# Mutating a nanobody against a general stress protein

The target was a general stress protein from Actinomycetes that contains an FMN-binding split barrel domain.

Target sequence: MDKHTTPAEHAANLDDLIKGQRFVMFTTRDADGALTSRPMTIAEREESVFRFITQGDNDVSTQSDGQQVNLSLMDGSAYVSMSGTGRVERDTAKKRELWNRIQEAYAGDAEDPANVILEVNVNTAEYWDGGSQVATLIGLAKAAVTGERPDQGEHGTVQL

Starting nanobody: QLQLVESGGGLVQAGGSLRLSCTASGRTYAMGWFRQGPGKEREFVASILIILGLTYYADSVKGRFTISRDNAKNTLYLQMNSLKSEDTAVYYCAKLSYLFVTASGDITDGADVWGKGTRVTVSS

Co-folded model of the target and the binder:
Amino acid sequence: MDKHTTPAEHAANLDDLIKGQRFVMFTTRDADGALTSRPMTIAEREESVFRFITQGDNDVSTQSDGQQVNLSLMDGSAYVSMSGTGRVERDTAKKRELWNRIQEAYAGDAEDPANVILEVNVNTAEYWDGGSQVATLIGLAKAAVTGERPDQGEHGTVQL
Amino acid sequence: QLQLVESGGGLVQAGGSLRLSCTASGRTYAMGWFRQGPGKEREFVASILIILGLTYYADSVKGRFTISRDNAKNTLYLQMNSLKSEDTAVYYCAKLSYLFVTASGDITDGADVWGKGTRVTVSS
């Protein structure tokens, strides 16, 4: 394999190596009932479980533990929304295992009790392609000619 | 103009293995495998959300089939192990424009570009 690695394969391999540094917008519900979001780096994904390293006393940790949360991201024309339940993991042995697997400098000290693993167990995931530029232009042209509203993205859109 | 080309189909004995390939002519973010058996409707087999490497499987193939992607070759794979006669079908790869999944295994999907299909026959 390595003897035949192309420049594109090297770029794809680098993307895989930094995949754990991908940001998601992490949405929680605060004490006033408002939904707030902030970027969070995915430390690890194992099937439907997403893990984040953060401080146990910050708002994202306190608002996630035992609560519904949402993770979302965009890349190119793709959009992803995931709903799940958060859980704060404080066990030092589990922290050491994660820190060893990810080997990331931003992780801080696994022995520091202020550092926690925030796990999100995703219950539902939704993806949709926002369409191509060509598809968007065709929809707008249809609306201009017919007077009908163009079809919009999938899910929850009411036509007409 | 995205084009999808499947390959790797053929005749295989029950209990055997086969790997299907699908090469895409352009960038994709979500892809799936579907199949249509004799006299049956096309059904979902497996999908991958390439952005996050998330994979989903129909219950009938879970544990036996593995979907994967080689990003450098822009190629989607379906590794099929422990094949049964029920797996006999024409297999299609598709670009997904929509995917909704639950932890309970409910899957709703939308495909907007299809390959021509590759035939798999599992003999007893």

Residues are numbered sequentially along each chain, without an antibody numbering scheme. All structures and outcomes were computed, not measured, with each effect judged by comparing predicted interfaces.

The site lay mainly on the target's β-strands. In the nanobody's third binding loop, CDR3, the backbones of S97, L99, V101 and A103 paired with target D129, Y127, A125 and N123, and binder K95 formed a salt bridge with target D129. CDR2 covered a hydrophobic patch around target F50, L73 and M82, while CDR1 met target D75, A78 and Y127.

Each trial was built on and compared with the reference, the best design up to that point.

## Trial 1: Y29F

With Y29F, computed binding went down. In CDR1, binder Y29 had rested against target A78 and Y127. Phenylalanine keeps the ring and lacks only the hydroxyl, which suggests a role for that group, but the variant could not be placed reliably enough to show one. Tyrosine was retained.

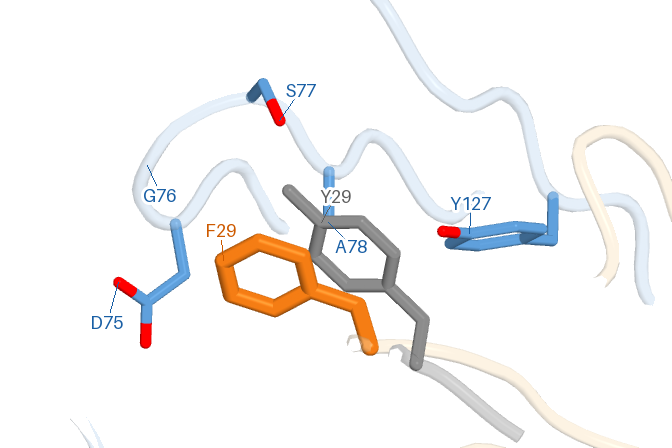
Binder Y29F near target D75, A78 and Y127, with the old side chain gray, the new one orange and target residues blue. Only one of the repeated predictions is pictured each time, with dashes for its possible hydrogen bonds; a bond that most other predictions lack is treated as absent in the text.

## Trial 2: L96Y

L96Y was predicted to destabilize the complex greatly. Binder L96, just ahead of the paired stretch of CDR3, had only grazed target Y127. A bulkier ring may have disturbed the loop, although the variant's position was uncertain and so slight a contact did not explain the loss.

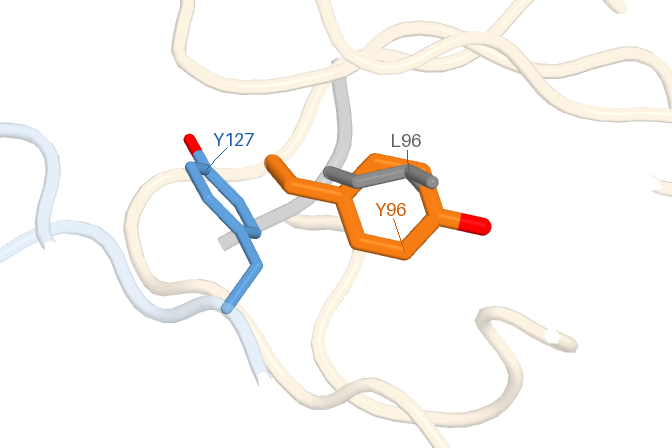
Binder L96Y laid onto the reference pose, beside target Y127.

## Trial 3: S97Y and D109V

Together, S97Y and D109V gave a predicted gain, and the variant became the reference. The binder shifted, with Y97 keeping the backbone hydrogen bond that serine had made to target D129. Binder position 109 had no consistent target contact before or after. These contacts offered no clear cause, and neither mutation could be credited alone.

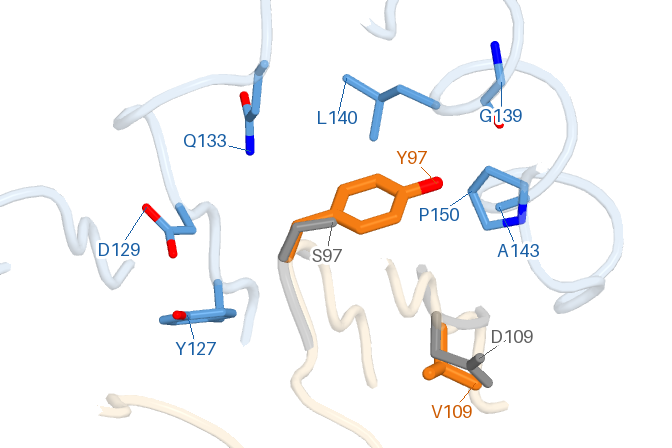
Binder S97Y and D109V, with the old binder laid onto the new pose and target residues including Y127, D129 and P150.

## Trial 4: V109F and D112Y

Predicted affinity was far lower with V109F and D112Y. Neither CDR3 residue had steadily engaged the target, and no dependable arrangement emerged for the variant. Adding two aromatic rings while removing a charge may have altered the loop's own conformation. The reference was unchanged.

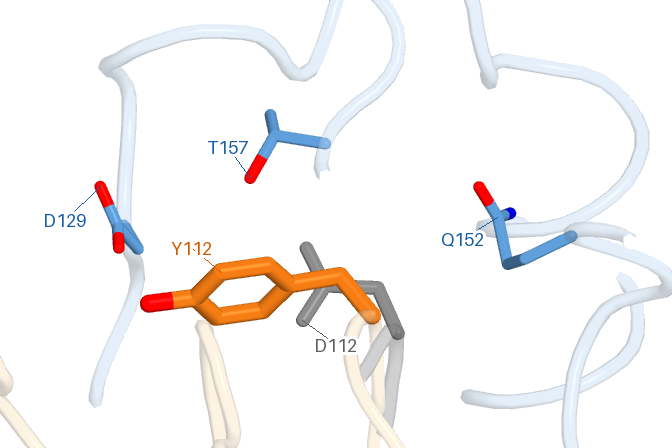
Binder D112Y superimposed on the reference pose, with target D129, Q152 and T157.

## Trial 5: L52E

L52E brought a large predicted loss. Binder L52 had nestled against target F50, L73 and M82 while its backbone hydrogen-bonded to target R45. The variant had no trustworthy pose, but the likely difficulty was chemical: a carboxylate entering a hydrophobic patch gives up its water and finds little to replace it.

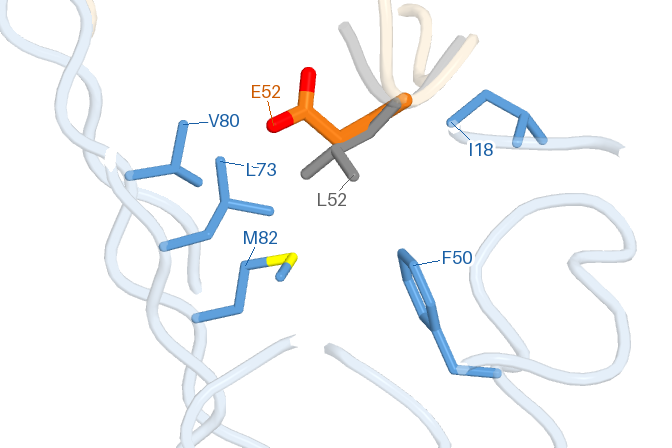
Binder L52E laid onto the reference pose, among target F50, L73, V80 and M82.

## Trial 6: K95N and L99W

When K95N was combined with L99W, computed binding fell steeply. Binder K95 had supplied the salt bridge to target D129, and binder L99 had met target Y127 through both backbone pairing and packing. Asparagine lacks the charge, and tryptophan may have crowded the paired strands. With the variant's placement unresolved, either or both could have been responsible.

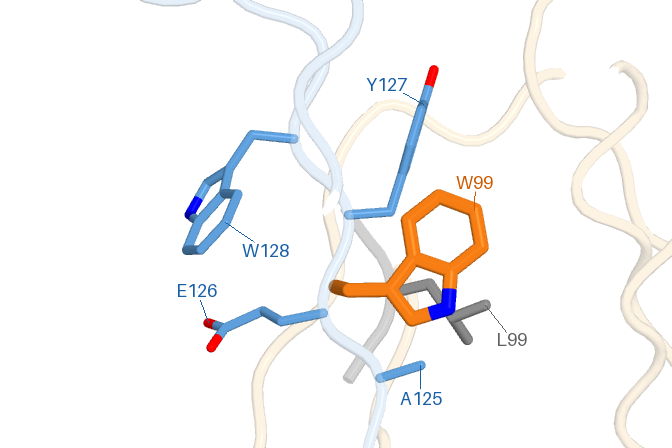
Binder L99W overlaid on the reference pose, alongside target A125 to W128.

## Trial 7: L52D and Y56F

The predicted effect of L52D with Y56F was strongly negative. Binder Y56 had merely brushed target A125, whereas L52 had occupied the hydrophobic patch. The new contacts could not be established. The resemblance to L52E pointed to the acid at position 52, though a cost from Y56F remained possible.

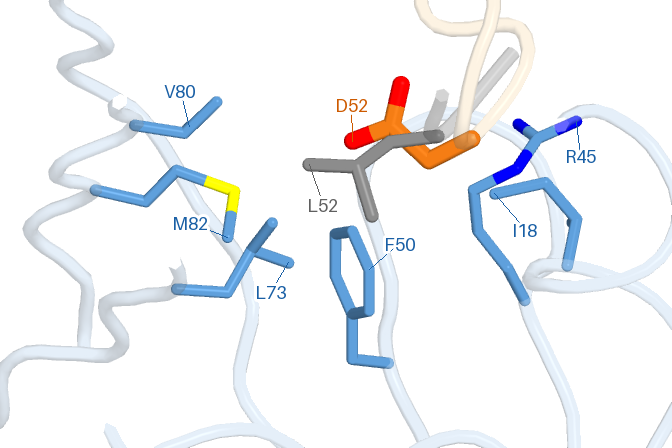
Binder L52D laid onto the reference pose, with target R45, F50, L73 and M82.

## Trial 8: I50S and Y97Q

I50S and Y97Q lowered predicted affinity sharply. Binder I50 had made no lasting target contact, and Y97 had bonded to target D129 through its backbone, as glutamine also could in principle. The variant was not placed with confidence. Serine may have removed internal support for CDR2, but the contacts left the cause open.

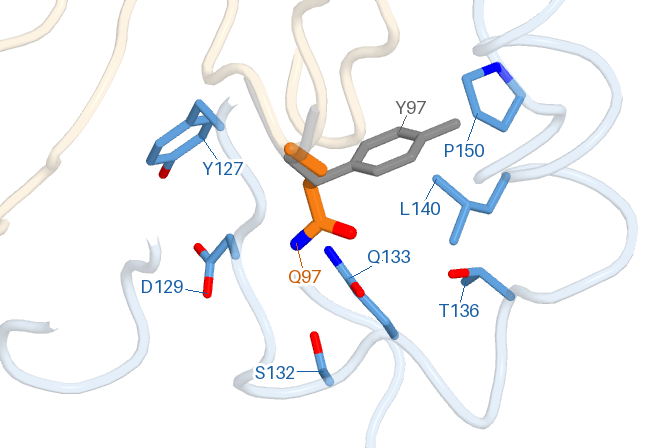
Binder Y97Q superimposed on the reference pose, near target Y127, D129 and S132.

## Trial 9: I50V and Y97T

I50V and Y97T, at the same two positions, produced a predicted loss. In the shifted pose, binder V50 still made no regular target contact, T97 kept the backbone bond to target D129, and binder I51 gained contact with target D75. Preserving that bond was evidently not enough, and the contacts did not reveal what had suffered.

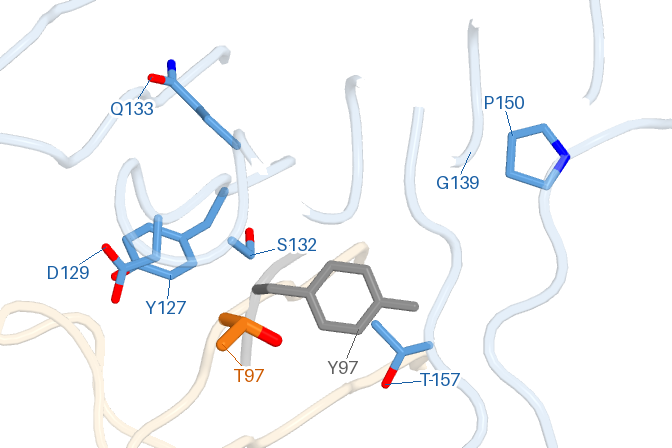
Binder Y97T with target Y127, D129, S132 and Q133.

## Trial 10: Y98V

Y98V sent computed binding far down. Binder Y98 had hydrogen-bonded to target E126 and lain against both E126 and W128. Valine, short and without a hydroxyl, only skimmed target Y127 and W128. As the pose moved, binder F100 came against W128, but this apparently could not replace tyrosine's reach and polar tip.

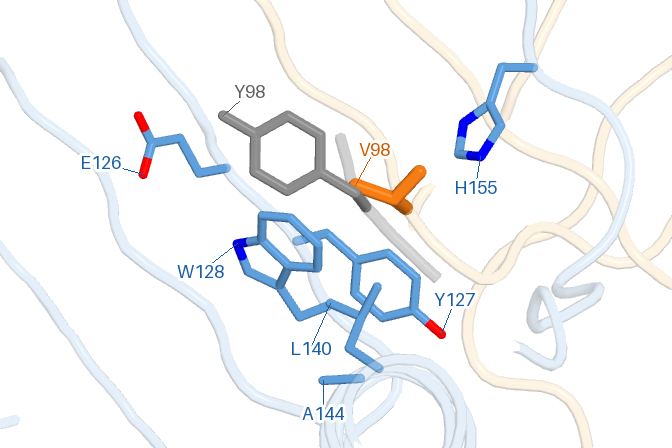
Binder Y98V beside target E126, Y127 and W128.

## Trial 11: L54I

L54I was predicted to destabilize the complex. At this CDR2 position, both side chains contacted target R45 and F50, although the pose shifted. The unchanged partners did not explain the result. Isoleucine branches closer to the backbone than leucine, so its shape may have suited the loop less well.

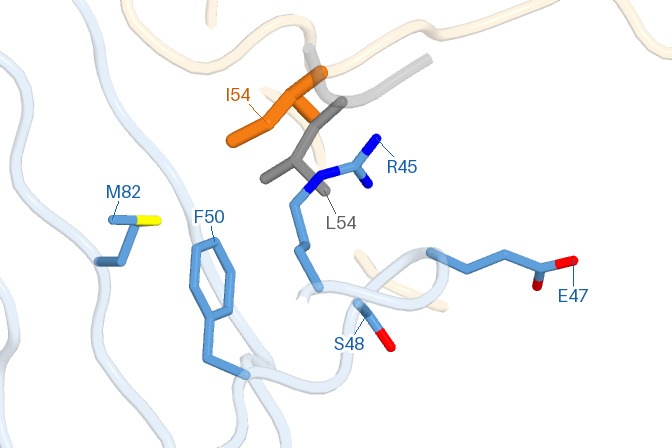
Binder L54I near target R45, F50 and M82.

## Trial 12: I51Y and Y98V

Pairing I51Y with Y98V led to a large predicted loss. In the reference, binder I51 had leaned on target L73, and Y98 had engaged target E126 and W128. The variant's pose was unreliable. Because Y98V alone had already been very costly, the trial said little about tyrosine at position 51.

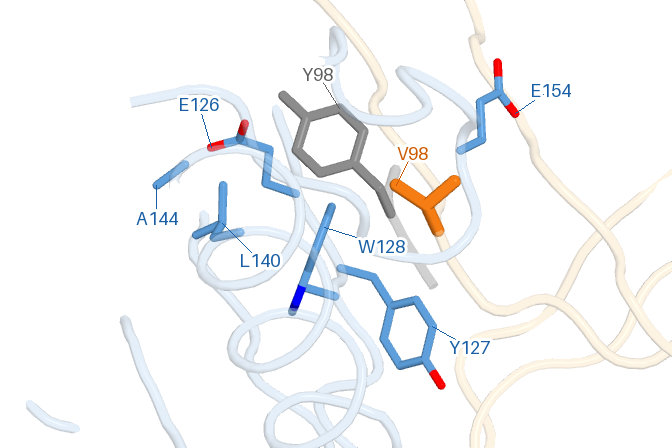
Binder Y98V in the double mutant, with target E126, Y127 and W128.

## Trial 13: Y98T and D112T

With Y98T and D112T, predicted affinity was much lower, leaving the trial 3 design as the reference. Binder D112 had lacked a steady target partner, and the variant's contacts were uncertain. Threonine has a hydroxyl but is about as short as valine, so it probably could not reproduce Y98's interactions with target E126 and W128. The share due to D112T was unknown.

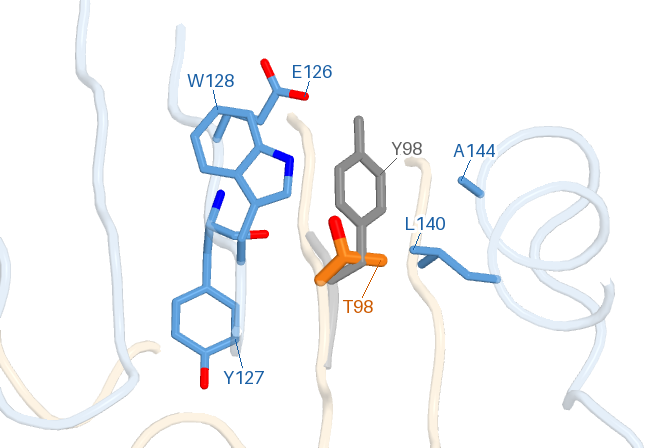
Binder Y98T overlaid on the reference pose, near target E126, Y127 and W128.

## Trial 14: L52V

Computed binding went up with L52V, which was carried into the new reference. Binder V52 kept the backbone hydrogen bond to target R45 and the packing against F50 and M82, while contact with L73 lapsed in the shifted pose. Unlike the acids tried here, valine preserved the nonpolar character, and its smaller size may have let CDR2 settle more comfortably.

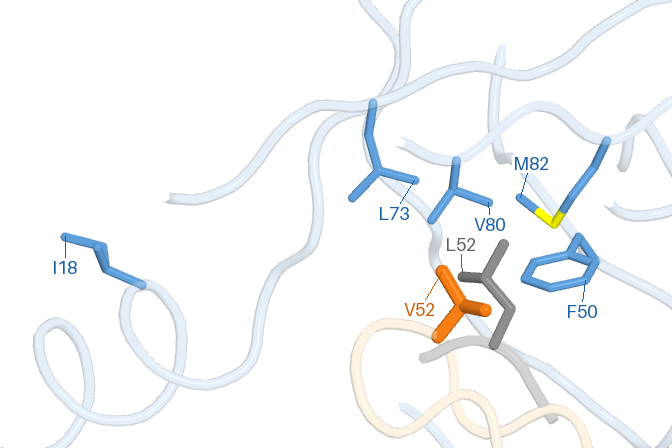
Binder L52V among target I18, F50, L73, V80 and M82.

## Trial 15: Y97P and V101L

Y97P and V101L had a strongly negative predicted effect. Binder Y97 had paired with target D129 and touched Q152, while binder V101 had paired with and rested on target A125. Proline has no amide hydrogen and fits poorly within a strand, so it may have disrupted the pairing. No secure pose confirmed this, and V101L was not tested alone.

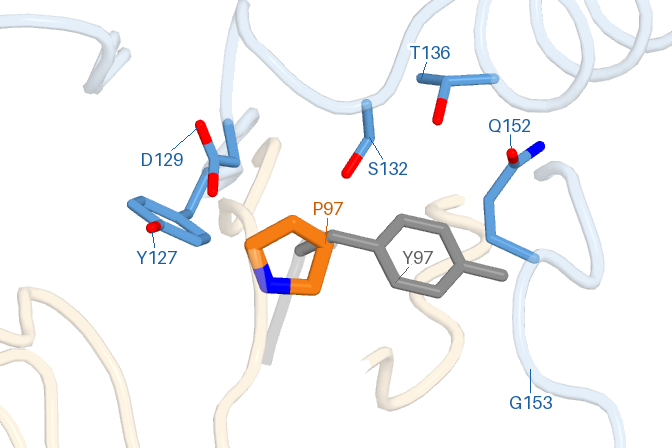
Binder Y97P laid onto the reference pose, with target Y127, D129 and Q152.

## Trial 16: Y97S and D106E

Y97S with D106E left computed binding about the same, and the reference was kept. Binder S97 maintained the backbone bond to target D129 but not the contact with Q152, and position 106 had no regular partner in either form. The shifted pose also lost packing of binder I51, L54 and V101 against target L73, R45 and A125, respectively. The ring at 97 thus seemed dispensable here, unless D106E had compensated.

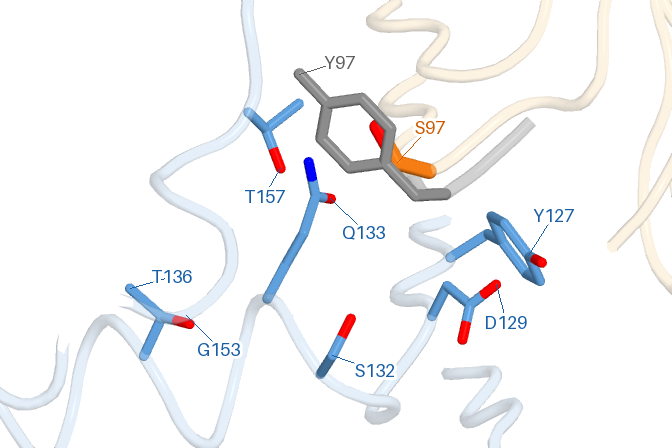
Binder Y97S near target Y127, D129 and S132.

## Trial 17: L54G and V109H

L54G and V109H were predicted to destabilize the complex severely. Binder L54 had covered target R45, F50 and M82, whereas glycine scarcely reached R45. In the altered pose, binder H109 gained packing and a backbone bond with target G156, and binder T102 met target T124. Lost hydrophobic cover and a more flexible CDR2 plausibly outweighed these additions, although the mutations were not separated.

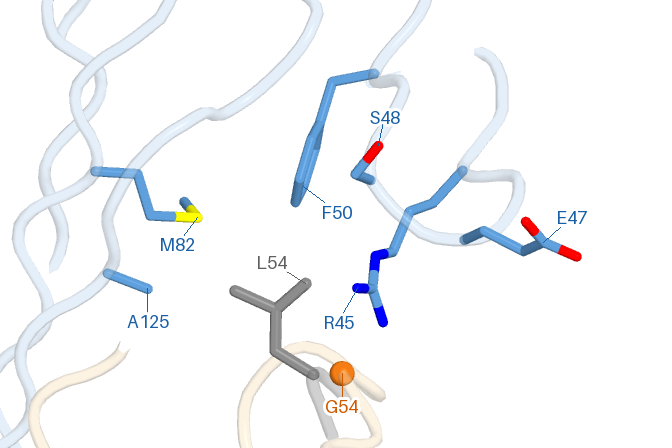
Binder L54G with target R45, F50 and M82.

## Trial 18: I51L and G110R

Predicted affinity was higher with I51L and G110R, and both were kept. Binder L51 retained a backbone hydrogen bond to target R22, while its packing moved from L73 and V80 to D75. Binder G110 had hardly met target Q152, but R110 hydrogen-bonded to the backbone of target D151, a contact suited to arginine's long side chain.

As the pose shifted, binder Y97 reached target V134, and binder R27 no longer lay close to the like-charged target R22, though that separation had also occurred in trial 17. Binder F100 and V101 lost packing against target T124 and A125. The gain could not be assigned to either mutation.

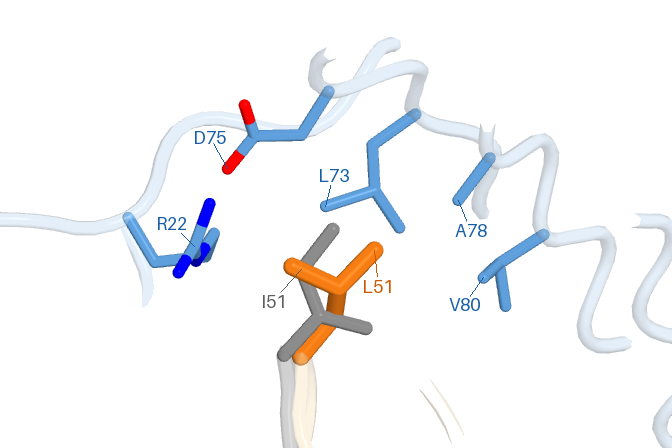
Binder I51L among target R22, L73, D75, A78 and V80.

## The final design: I51L, L52V, S97Y, D109V and G110R

The trial 18 variant was the best overall, with a confidently modelled interface and computed binding far above that of the start.

Final nanobody: QLQLVESGGGLVQAGGSLRLSCTASGRTYAMGWFRQGPGKEREFVASILILVGLTYYADSVKGRFTISRDNAKNTLYLQMNSLKSEDTAVYYCAKLYYLFVTASGDITVRADVWGKGTRVTVSS

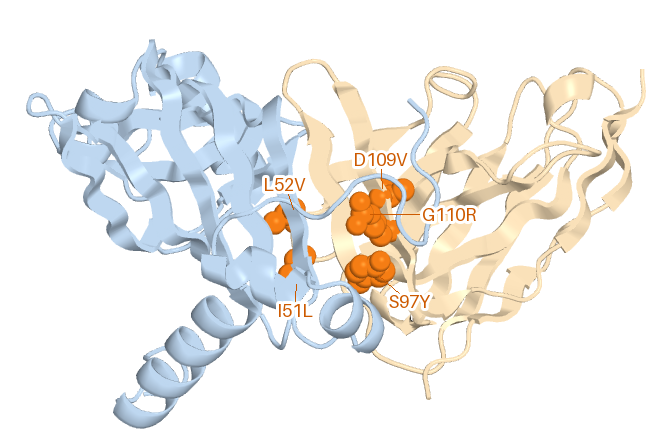
The whole final complex, with the target pale blue, the binder pale orange and side chains that differ from the start as orange spheres.

## What this target wants from a binder

The predictions favored a CDR3 that paired as a strand with target N123 to D129, through binder positions 97, 99, 101 and 103. The clearest side-chain preference there was tyrosine at 98, against target E126 and W128. Leucine was preferred to tyrosine at 96, and the best designs kept K95, opposite target D129, and L99. Position 97 appeared to accept serine or tyrosine, with the final ring reaching target V134, A135 and I138.

Over target F50, L73 and M82, the predictions favored aliphatic side chains of particular shapes: valine at binder 52 and leucine at 54. In CDR1, they preferred tyrosine to phenylalanine at 29, beside target A78 and Y127. Binder L51 and R110 were favored as a pair, as were Y97 and V109.

The predictions argued against acids at binder 52, short side chains at 98 and isoleucine at 54. On the weaker evidence of double mutants, they also discouraged glycine at 54, proline within the paired strand, K95N with L99W, and aromatic residues at both 109 and 112.